# Side-chain substitutions in a minibinder for a FecR family protein

A proline sits near the start of a short helix on our target, a FecR family protein from Rhodospirillales. Its ring offers a nonpolar surface, with strands and polar loops nearby.

Target sequence: MLPDRNPGFGRRLFLRMTTALCAAMGLPGLALAADSVGAVTKLRGQARAARSGGNVMLAEPAKKDDGTMVAGTPIEAGDGIVTGPGARLKIEFKDGSVITLGENSKLNIDTAKFAGSKRDIAATLLDGVVRAAVAKAGEGSSFEISSSLVTSAARGTEWIMSIRDQTTSLLVLEGTVNAKGIGETLDDLPNAPISKGVDLGQKQGLAVGEPARALGMDPNDMGKVINWKAEKIDKLVSSTEF

Starting design, a 76-residue minibinder: DDDFEEFYALVLARAEELFREWAAALASGEMSREEVLAKADEKRRIIERFSGDSPSFQNFKREILRLFDEFMASVQ

Predicted starting complex, target first:
């Protein structure tokens, strides 16, 4: 009986692992091509990924003087990605889905699994701004981006999540995104919204902030659709464009 | 413009709703003065710890803390 184990033959990697096996598991060079979930396709400024073996500086694809191409840095599940001031970072996943991080952003790639036409990707934005363009996938697939306040889930869509001043905002650029509030109220009010979510269409969005949670506002009561004004849309879009 | 002005206005309106609910609970005897003050102080302390650098966040924080102070003074 094998739980899941991985084809890099680090099957024992899922165990707490003892000495030598953990060291073998931690050799990123051996696992990069086989265990990658995507790669950097464009970079402006500085960006890094935090991994068990330490930080990796991210680089976009490049063409050498002799005409050969150097691929962009592979991305692994579990990476904690950080971008610097003025940065833009684009990552393409194996299914063709793309994320772009703006400046001063922190994103954890929590899960990225691909099996046939099915894809399951989950990421957590800790700070900054992320834009996702999600490829269509087989039934039962998922693509989610969360903050501490909101989970946004989409299929075949494009949207932006931004965190600023203790507040998560969403803007849908194309398609439909389901947004669900996360967690407990900070009040004695029972049953923090385990909401059905709200569906957001093009140019729609919402904002959910910690001050609202402190006052016991249900995120879905604040989920009245916000039709973003053009200048706010332009500001969010430009924060994730090169 | 600040991206969150409309959101902050909703939060301020919710705070005033909450004060009315607490005042009603006090008047009906559902909550004691001590209970109302304790809940208001708890929420005020949580909000006071939030930080942000935009002008609209700073204005919002100043205004909501002022509203809490006014409410708590009116209950005492």
């Amino acid at each position: 009986m094998l739980p899941d184990r991985n084809p890099g033959f680090g099957r024992r990697l899922f165990l707490r692992m003892t000495t030598a096996l953990c060291a073998a598991m931690g050799l990123p060079g051996l696992a990069l091509a086989a265990d990658s979930v995507g790669a950097v396709t464009k970079l402006r400024g500085q960006a890094r990924a935090a991994r068990s073996g330490g930080n990796v500086m991210l680089a976009e694809p490049a063409k050498k003087d002799d005409g050969t191409m150097v691929a962009g840095t592979p991305i692994e599940a579990g990476d904690g990605i950080v971008t610097g001031p003025g940065a833009r970072l684009k990552i393409e996943f194996k299914d063709g889905s793309v994320i772009t991080l703006g400046e001063n952003s922190k994103l954890n790639i929590d899960t990225a699994k691909f099996a046939g036409s099915k894809r399951d990707i989950a990421a957590t934005l800790l700070d900054g701004v992320v834009r996702a363009a999600v490829a269509k996938a087989g039934e039962g697939s998922s693509f989610e981006i969360s903050s501490s306040l909101v989970t946004s889930a989409a299929r075949g869509t494009e949207w932006i999540m931004s965190i600023r001043d203790q507040t998560t905002s969403l803007l849908v650029l194309e398609g439909t995104v389901n947004a669900k509030g996360i967690g407990e109220t900070l009040d004695d009010l029972p049953n923090a919204p385990i909401s059905k979510g709200v569906d957001l269409g093009q140019k729609q969005g919402l904002a959910v902030g910690e001050p609202a949670r402190a006052l016991g506002m249900d995120p879905n009561d604040m989920g009245k659709v916000i039709n973003w004004k053009a200048e706010k849309i332009d500001k969010l879009v430009s924060s994730t464009e090169f | 413009d600040d991206d969150f002005e409309e959101f902050y206005a909703l939060v301020l309106a919710r705070a005033e709703e909450l004060f009315r609910e607490w005042a009603a609970a006090l008047a009906s005897g559902e909550m004691s003065r001590e209970e109302v003050l304790a809940k208001a102080d708890e929420k005020r302390r949580i909000i006071e710890r939030f930080s942000g650098d935009s002008p609209s966040f700073q204005n919002f924080k100043r205004e909501i803390l002022r509203l809490f102070d006014e409410f708590m003074a009116s209950v005492q």

That proline is the target's Pro211, which shares its helix with Ala212, Ala214 and Leu215. All three binder helices touch this stretch. Structures here are computed, and every verdict on binding is a prediction drawn from a modeled interface. Each step is compared with the working design, the best so far.

## Step 1: L18W and F57I

Put simply, L18W with F57I is predicted to loosen the binder's grip. Binder Leu18, in helix 1, grazes target Leu215, while Phe57, in helix 3, rests on target Asp165. The variant has no reliable pose, so we cannot separate added bulk from the lost ring.

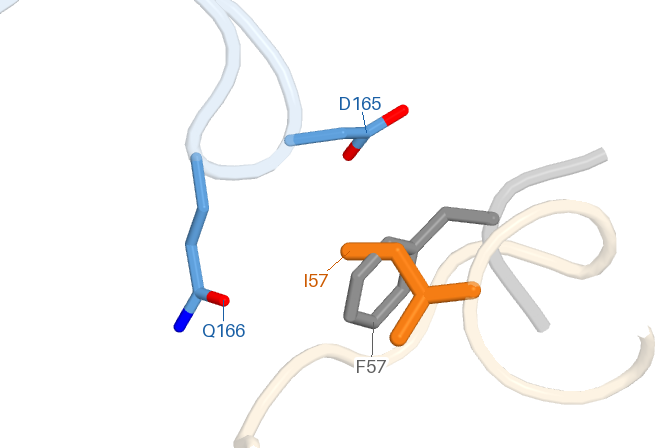
F57I beside Asp165 and Gln166, with the old side chain gray, the new one orange and target residues blue. Only one of the repeated predictions is pictured each time, with dashes for its possible hydrogen bonds; some don't hold up in repeat predictions, and the text doesn't count them.

## Step 2: E6Q and K39R

Under E6Q and K39R, predicted binding is worse. Binder Glu6 brushes target Ile226, and Lys39, in helix 2, forms a salt bridge with target Asp188. Both substitutions are chemically mild, yet no convincing complex emerges, leaving the decline unexplained.

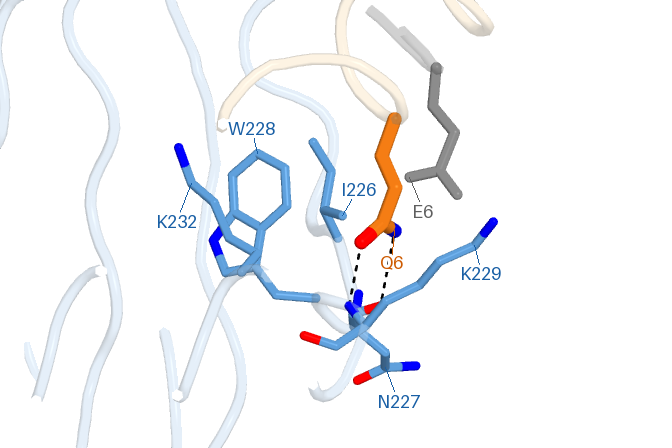
E6Q near target Ile226, Trp228 and Lys232.

## Step 3: K43R and F57V

The K43R, F57V variant is expected to bind on par with the working design, and is not kept. Binder Lys43 hydrogen-bonds to the backbone of target Ala214. Arginine reaches instead to the Leu186 backbone and pairs with Asp188. Binder Val57 still touches target Asp165, so that contact needs no ring.

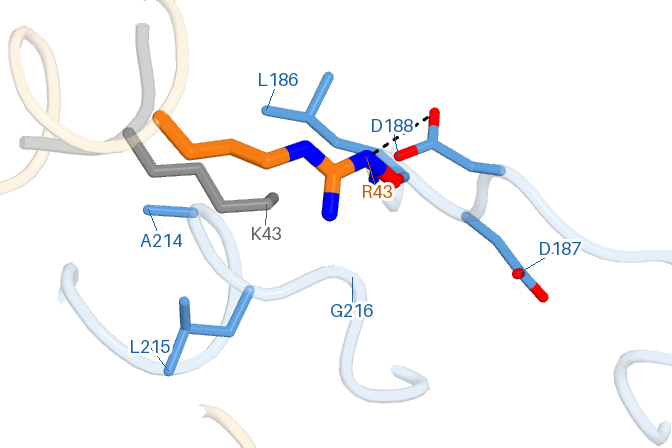
K43R among target Leu186, Asp188 and Ala214.

## Step 4: V11I and L18W

V11I with L18W makes the binder stick less tightly in the prediction. Binder Val11 nestles against target Pro211, Ala212 and Leu215, where isoleucine might crowd. However, the new pose is uncertain, and L18W also appears in the weaker variant of step 1.

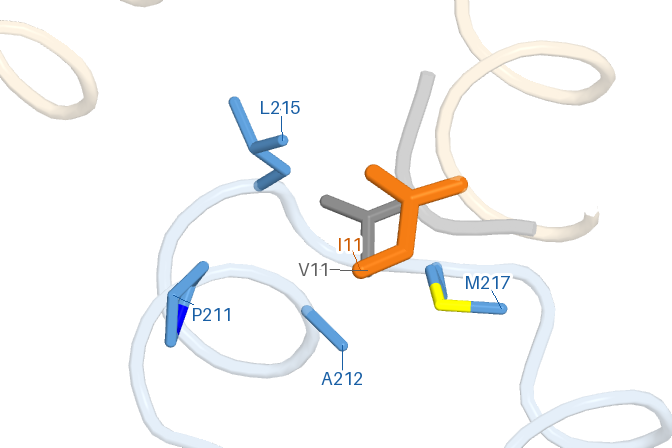
V11I facing target Pro211, Ala212 and Leu215.

## Step 5: D53H and F68V

Under D53H and F68V, computed binding declines. Binder Asp53, in a loop, hydrogen-bonds through the backbone to target Asp165, and Phe68, in helix 3, covers Leu215. An altered loop or thinner packing could be responsible, but no dependable pose is available to decide.

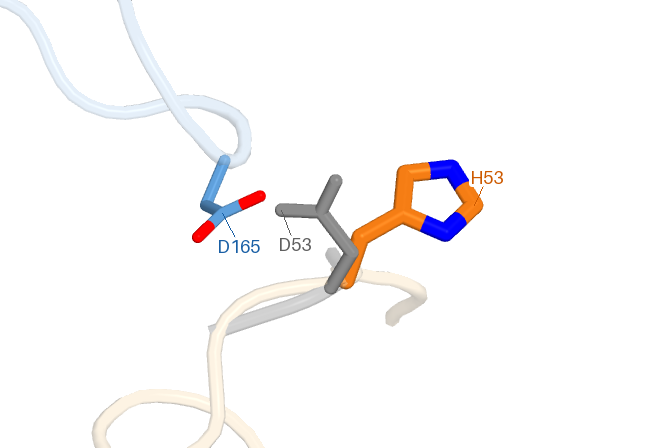
D53H beside target Asp165.

## Step 6: Y8R and L10W

The Y8R, L10W variant is predicted to be looser than the working design. In helix 1, binder Tyr8 lightly touches target Asp165 and Thr167, and Leu10 skims Met217. The model cannot place this variant with confidence, so neither substitution can be singled out.

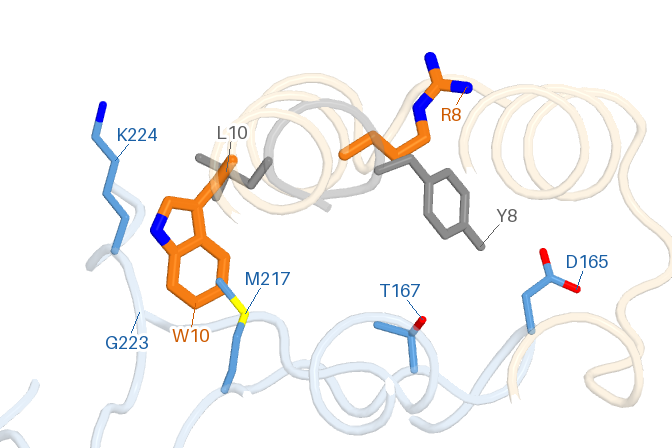
Y8R and L10W near target Asp165, Thr167 and Met217.

## Step 7: K39L and F50L

Put simply, K39L with F50L leaves predicted binding about as it was. Binder Leu39 gives up the salt bridge to target Asp188. In the binder's loop, Leu50 keeps phenylalanine's contacts with Gln166, Glu210 and Pro211, while binder Ile46 takes over at Ala214. The bridge and ring appear dispensable together, but the pair is not adopted.

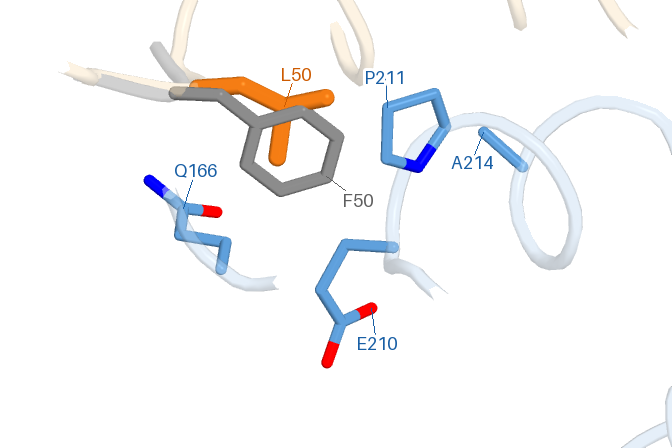
F50L against target Gln166, Glu210, Pro211 and Ala214.

## Step 8: F4Y

Under F4Y, modeled binding is essentially unaffected. Binder Phe4 lies across the target's strands at Arg164, Thr167, Ser169 and Ala207. Tyrosine keeps all but Ala207, and its hydroxyl finds no hydrogen bond. We still hold the starting design.

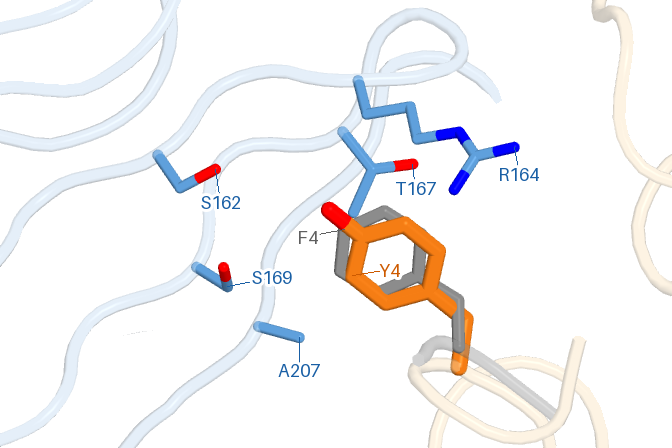
F4Y over target Arg164, Thr167, Ser169 and Ala207.

## Step 9: F4Y and L18D

The F4Y, L18D variant is expected to bind more tightly and becomes the working design. Binder Tyr4 now hydrogen-bonds to target Ser169, and Lys43 shifts its backbone partner from Ala214 to Leu215. Since F4Y alone is neutral, L18D seems to matter, alone or in combination. The contacts do not show how: Asp18, like leucine, only grazes target Leu215.

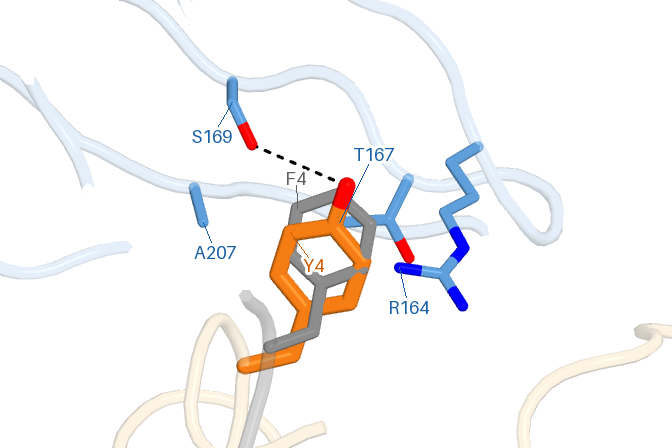
F4Y with target Arg164, Thr167, Ser169 and Ala207.

## Step 10: R14H, I46R and F50L

Together, R14H, I46R and F50L make the predicted grip far tighter, and all are carried forward. Binder His14 retains arginine's packing on target Leu215 and Met217, while Leu50 keeps a smaller footprint on Glu210 and Pro211. In helix 2, Arg46 packs on target Ala214, as isoleucine does, and adds a hydrogen bond to its backbone. Carbonyls near a helix end often welcome such donors, but this step cannot apportion credit.

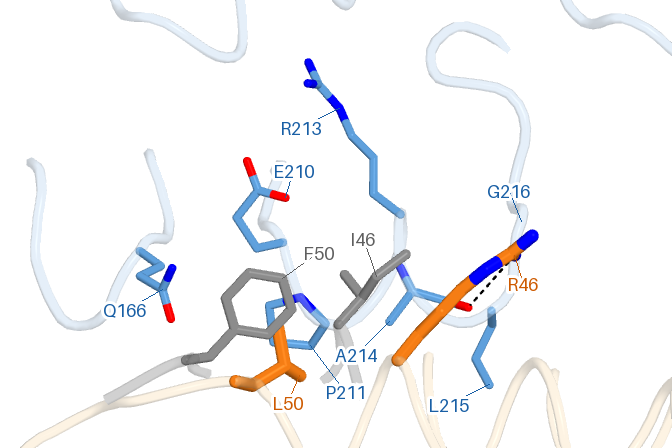
I46R and F50L around target Glu210, Pro211 and Ala214.

## Step 11: Y8L

Under Y8L, predicted binding is far worse. Binder Tyr8 only brushes target Asp165 and Pro211, and leucine actually packs on Pro211. Elsewhere, though, binder Tyr4 loses a hydrogen bond to the Thr167 backbone, and Phe57 leaves Asp165. We may infer that Tyr8 helps position its neighbors.

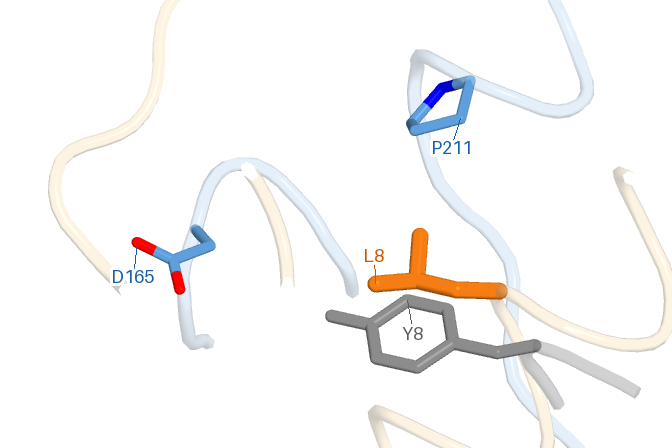
Y8L near target Asp165 and Pro211.

## Step 12: F7Y

The F7Y variant is computed to be tighter than the working design and replaces it. Binder Phe7 sits where the target's strands meet its helix, against Thr167, Ala207 to Gly209, Pro211 and Ala212. Tyrosine preserves most of this packing and hydrogen-bonds to the backbone of Gly209 and Ala212. Its hydroxyl probably satisfies polar groups that phenylalanine merely covers.

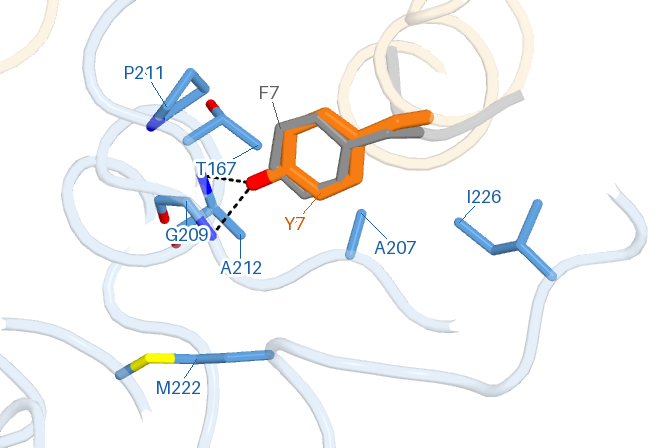
F7Y beside target Thr167, Gly209, Pro211 and Ala212.

## Step 13: L50V and S54V

Put simply, L50V with S54V is predicted to make the binder stick far less tightly. Binder Val50 still meets target Glu210 and Pro211, but Val54 only packs on Asp165, losing serine's side-chain and backbone hydrogen bonds. A nonpolar group beside a carboxylate is a plausible cost, although binder Tyr4 also loses contacts and neither substitution is tested alone.

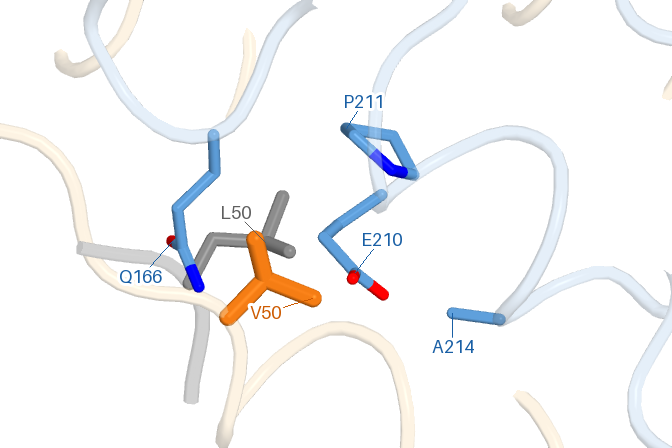
L50V against target Glu210 and Pro211.

## Step 14: Y8D and V11H

Under Y8D and V11H, expected binding falls sharply. Binder position 8 trades its ring for a negative charge near target Asp165, while position 11 brings a larger, polar ring toward Pro211, Ala212 and Leu215. Repulsion and crowding are both possible, but with no trustworthy pose they remain conjecture.

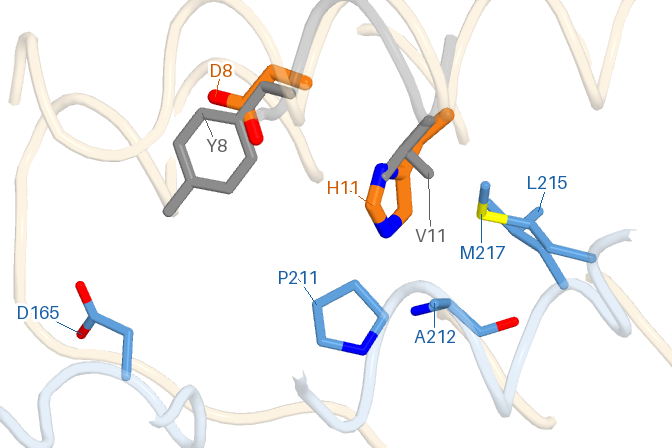
Y8D and V11H near target Asp165, Pro211, Ala212 and Leu215.

## Step 15: Y4L and L10W

The Y4L, L10W variant is predicted to be tighter, and we keep both substitutions. Binder Leu4 retains only packing on target Thr167, surrendering tyrosine's hydrogen bond and wider coverage. Meanwhile, Trp10 spreads over the target loop at Met217, Asp221, Met222 and Gly223, where leucine has no lasting contact. That new surface may outweigh the loss. The decline in step 6 could therefore reflect Y8R or the earlier background.

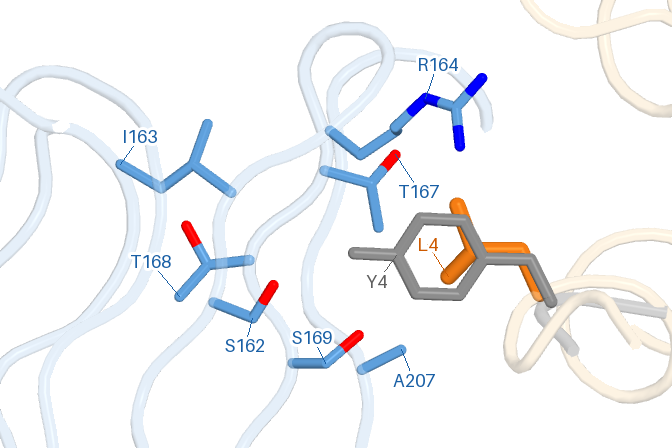
Y4L over target Arg164, Thr167 and Ser169.

## Step 16: F60Y and F68R

F60Y with F68R weakens the binder's predicted hold. In helix 3, Tyr60 still packs on target Pro211, but Arg68 abandons Leu215. Binder Lys43 also loses its bonds to Asp187 and Leu215. As in step 5, losing Phe68 may leave a nonpolar patch poorly covered, though each case includes a second substitution.

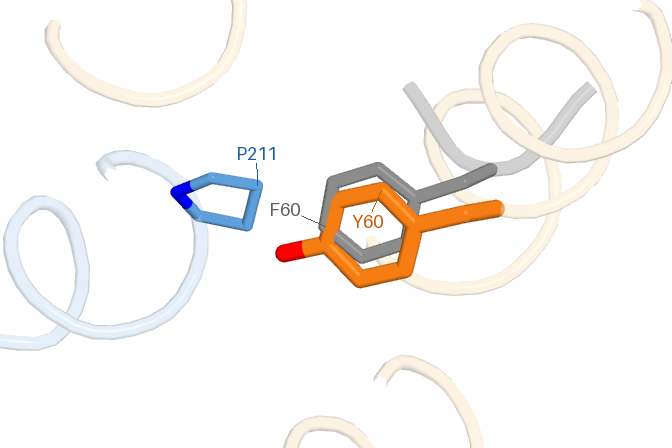
F60Y against target Pro211.

## The resulting design

The overall best comes from step 15, with a confidently modeled interface and far better predicted binding than the start. It carries F4L, F7Y, L10W, R14H, L18D, I46R and F50L.

Final sequence: DDDLEEYYAWVLAHAEEDFREWAAALASGEMSREEVLAKADEKRRRIERLSGDSPSFQNFKREILRLFDEFMASVQ

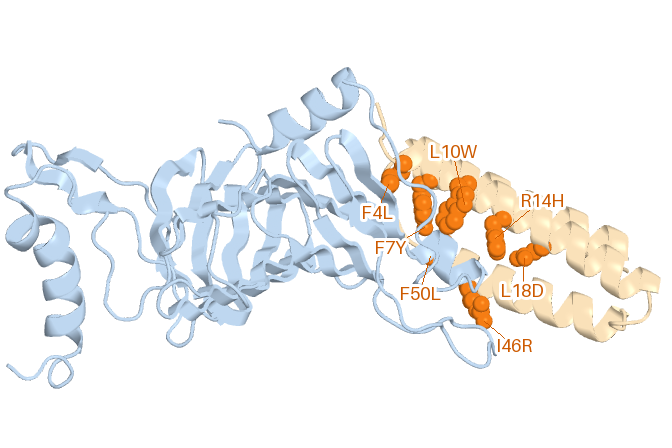
The final complex, with the target pale blue, the binder pale orange and side chains that differ from the start as orange spheres.

## What this target wants

The predictions favor nonpolar cover for target Pro211 and Leu215, supplied by binder Val11, Leu50, Phe60 and Phe68, with His14 alongside. Hydrogen bonds complete this patch. Tyrosine at binder position 7, the clearest single gain, reaches the backbone of Gly209 and Ala212, while Lys43 and Arg46 engage the helix end and Asp187.

At the edges, the models favor a small hydrogen-bonding residue at binder position 54 for target Asp165, and a broad ring at position 10 for the Met217 loop. Leucine suffices at position 4 when Trp10 is present.

Avoid replacing binder Tyr8, however slight its contacts look. Larger residues at 11, tryptophan at 18, valine at 54 and removal of Phe68 also accompany weaker predicted binding, though only in paired substitutions.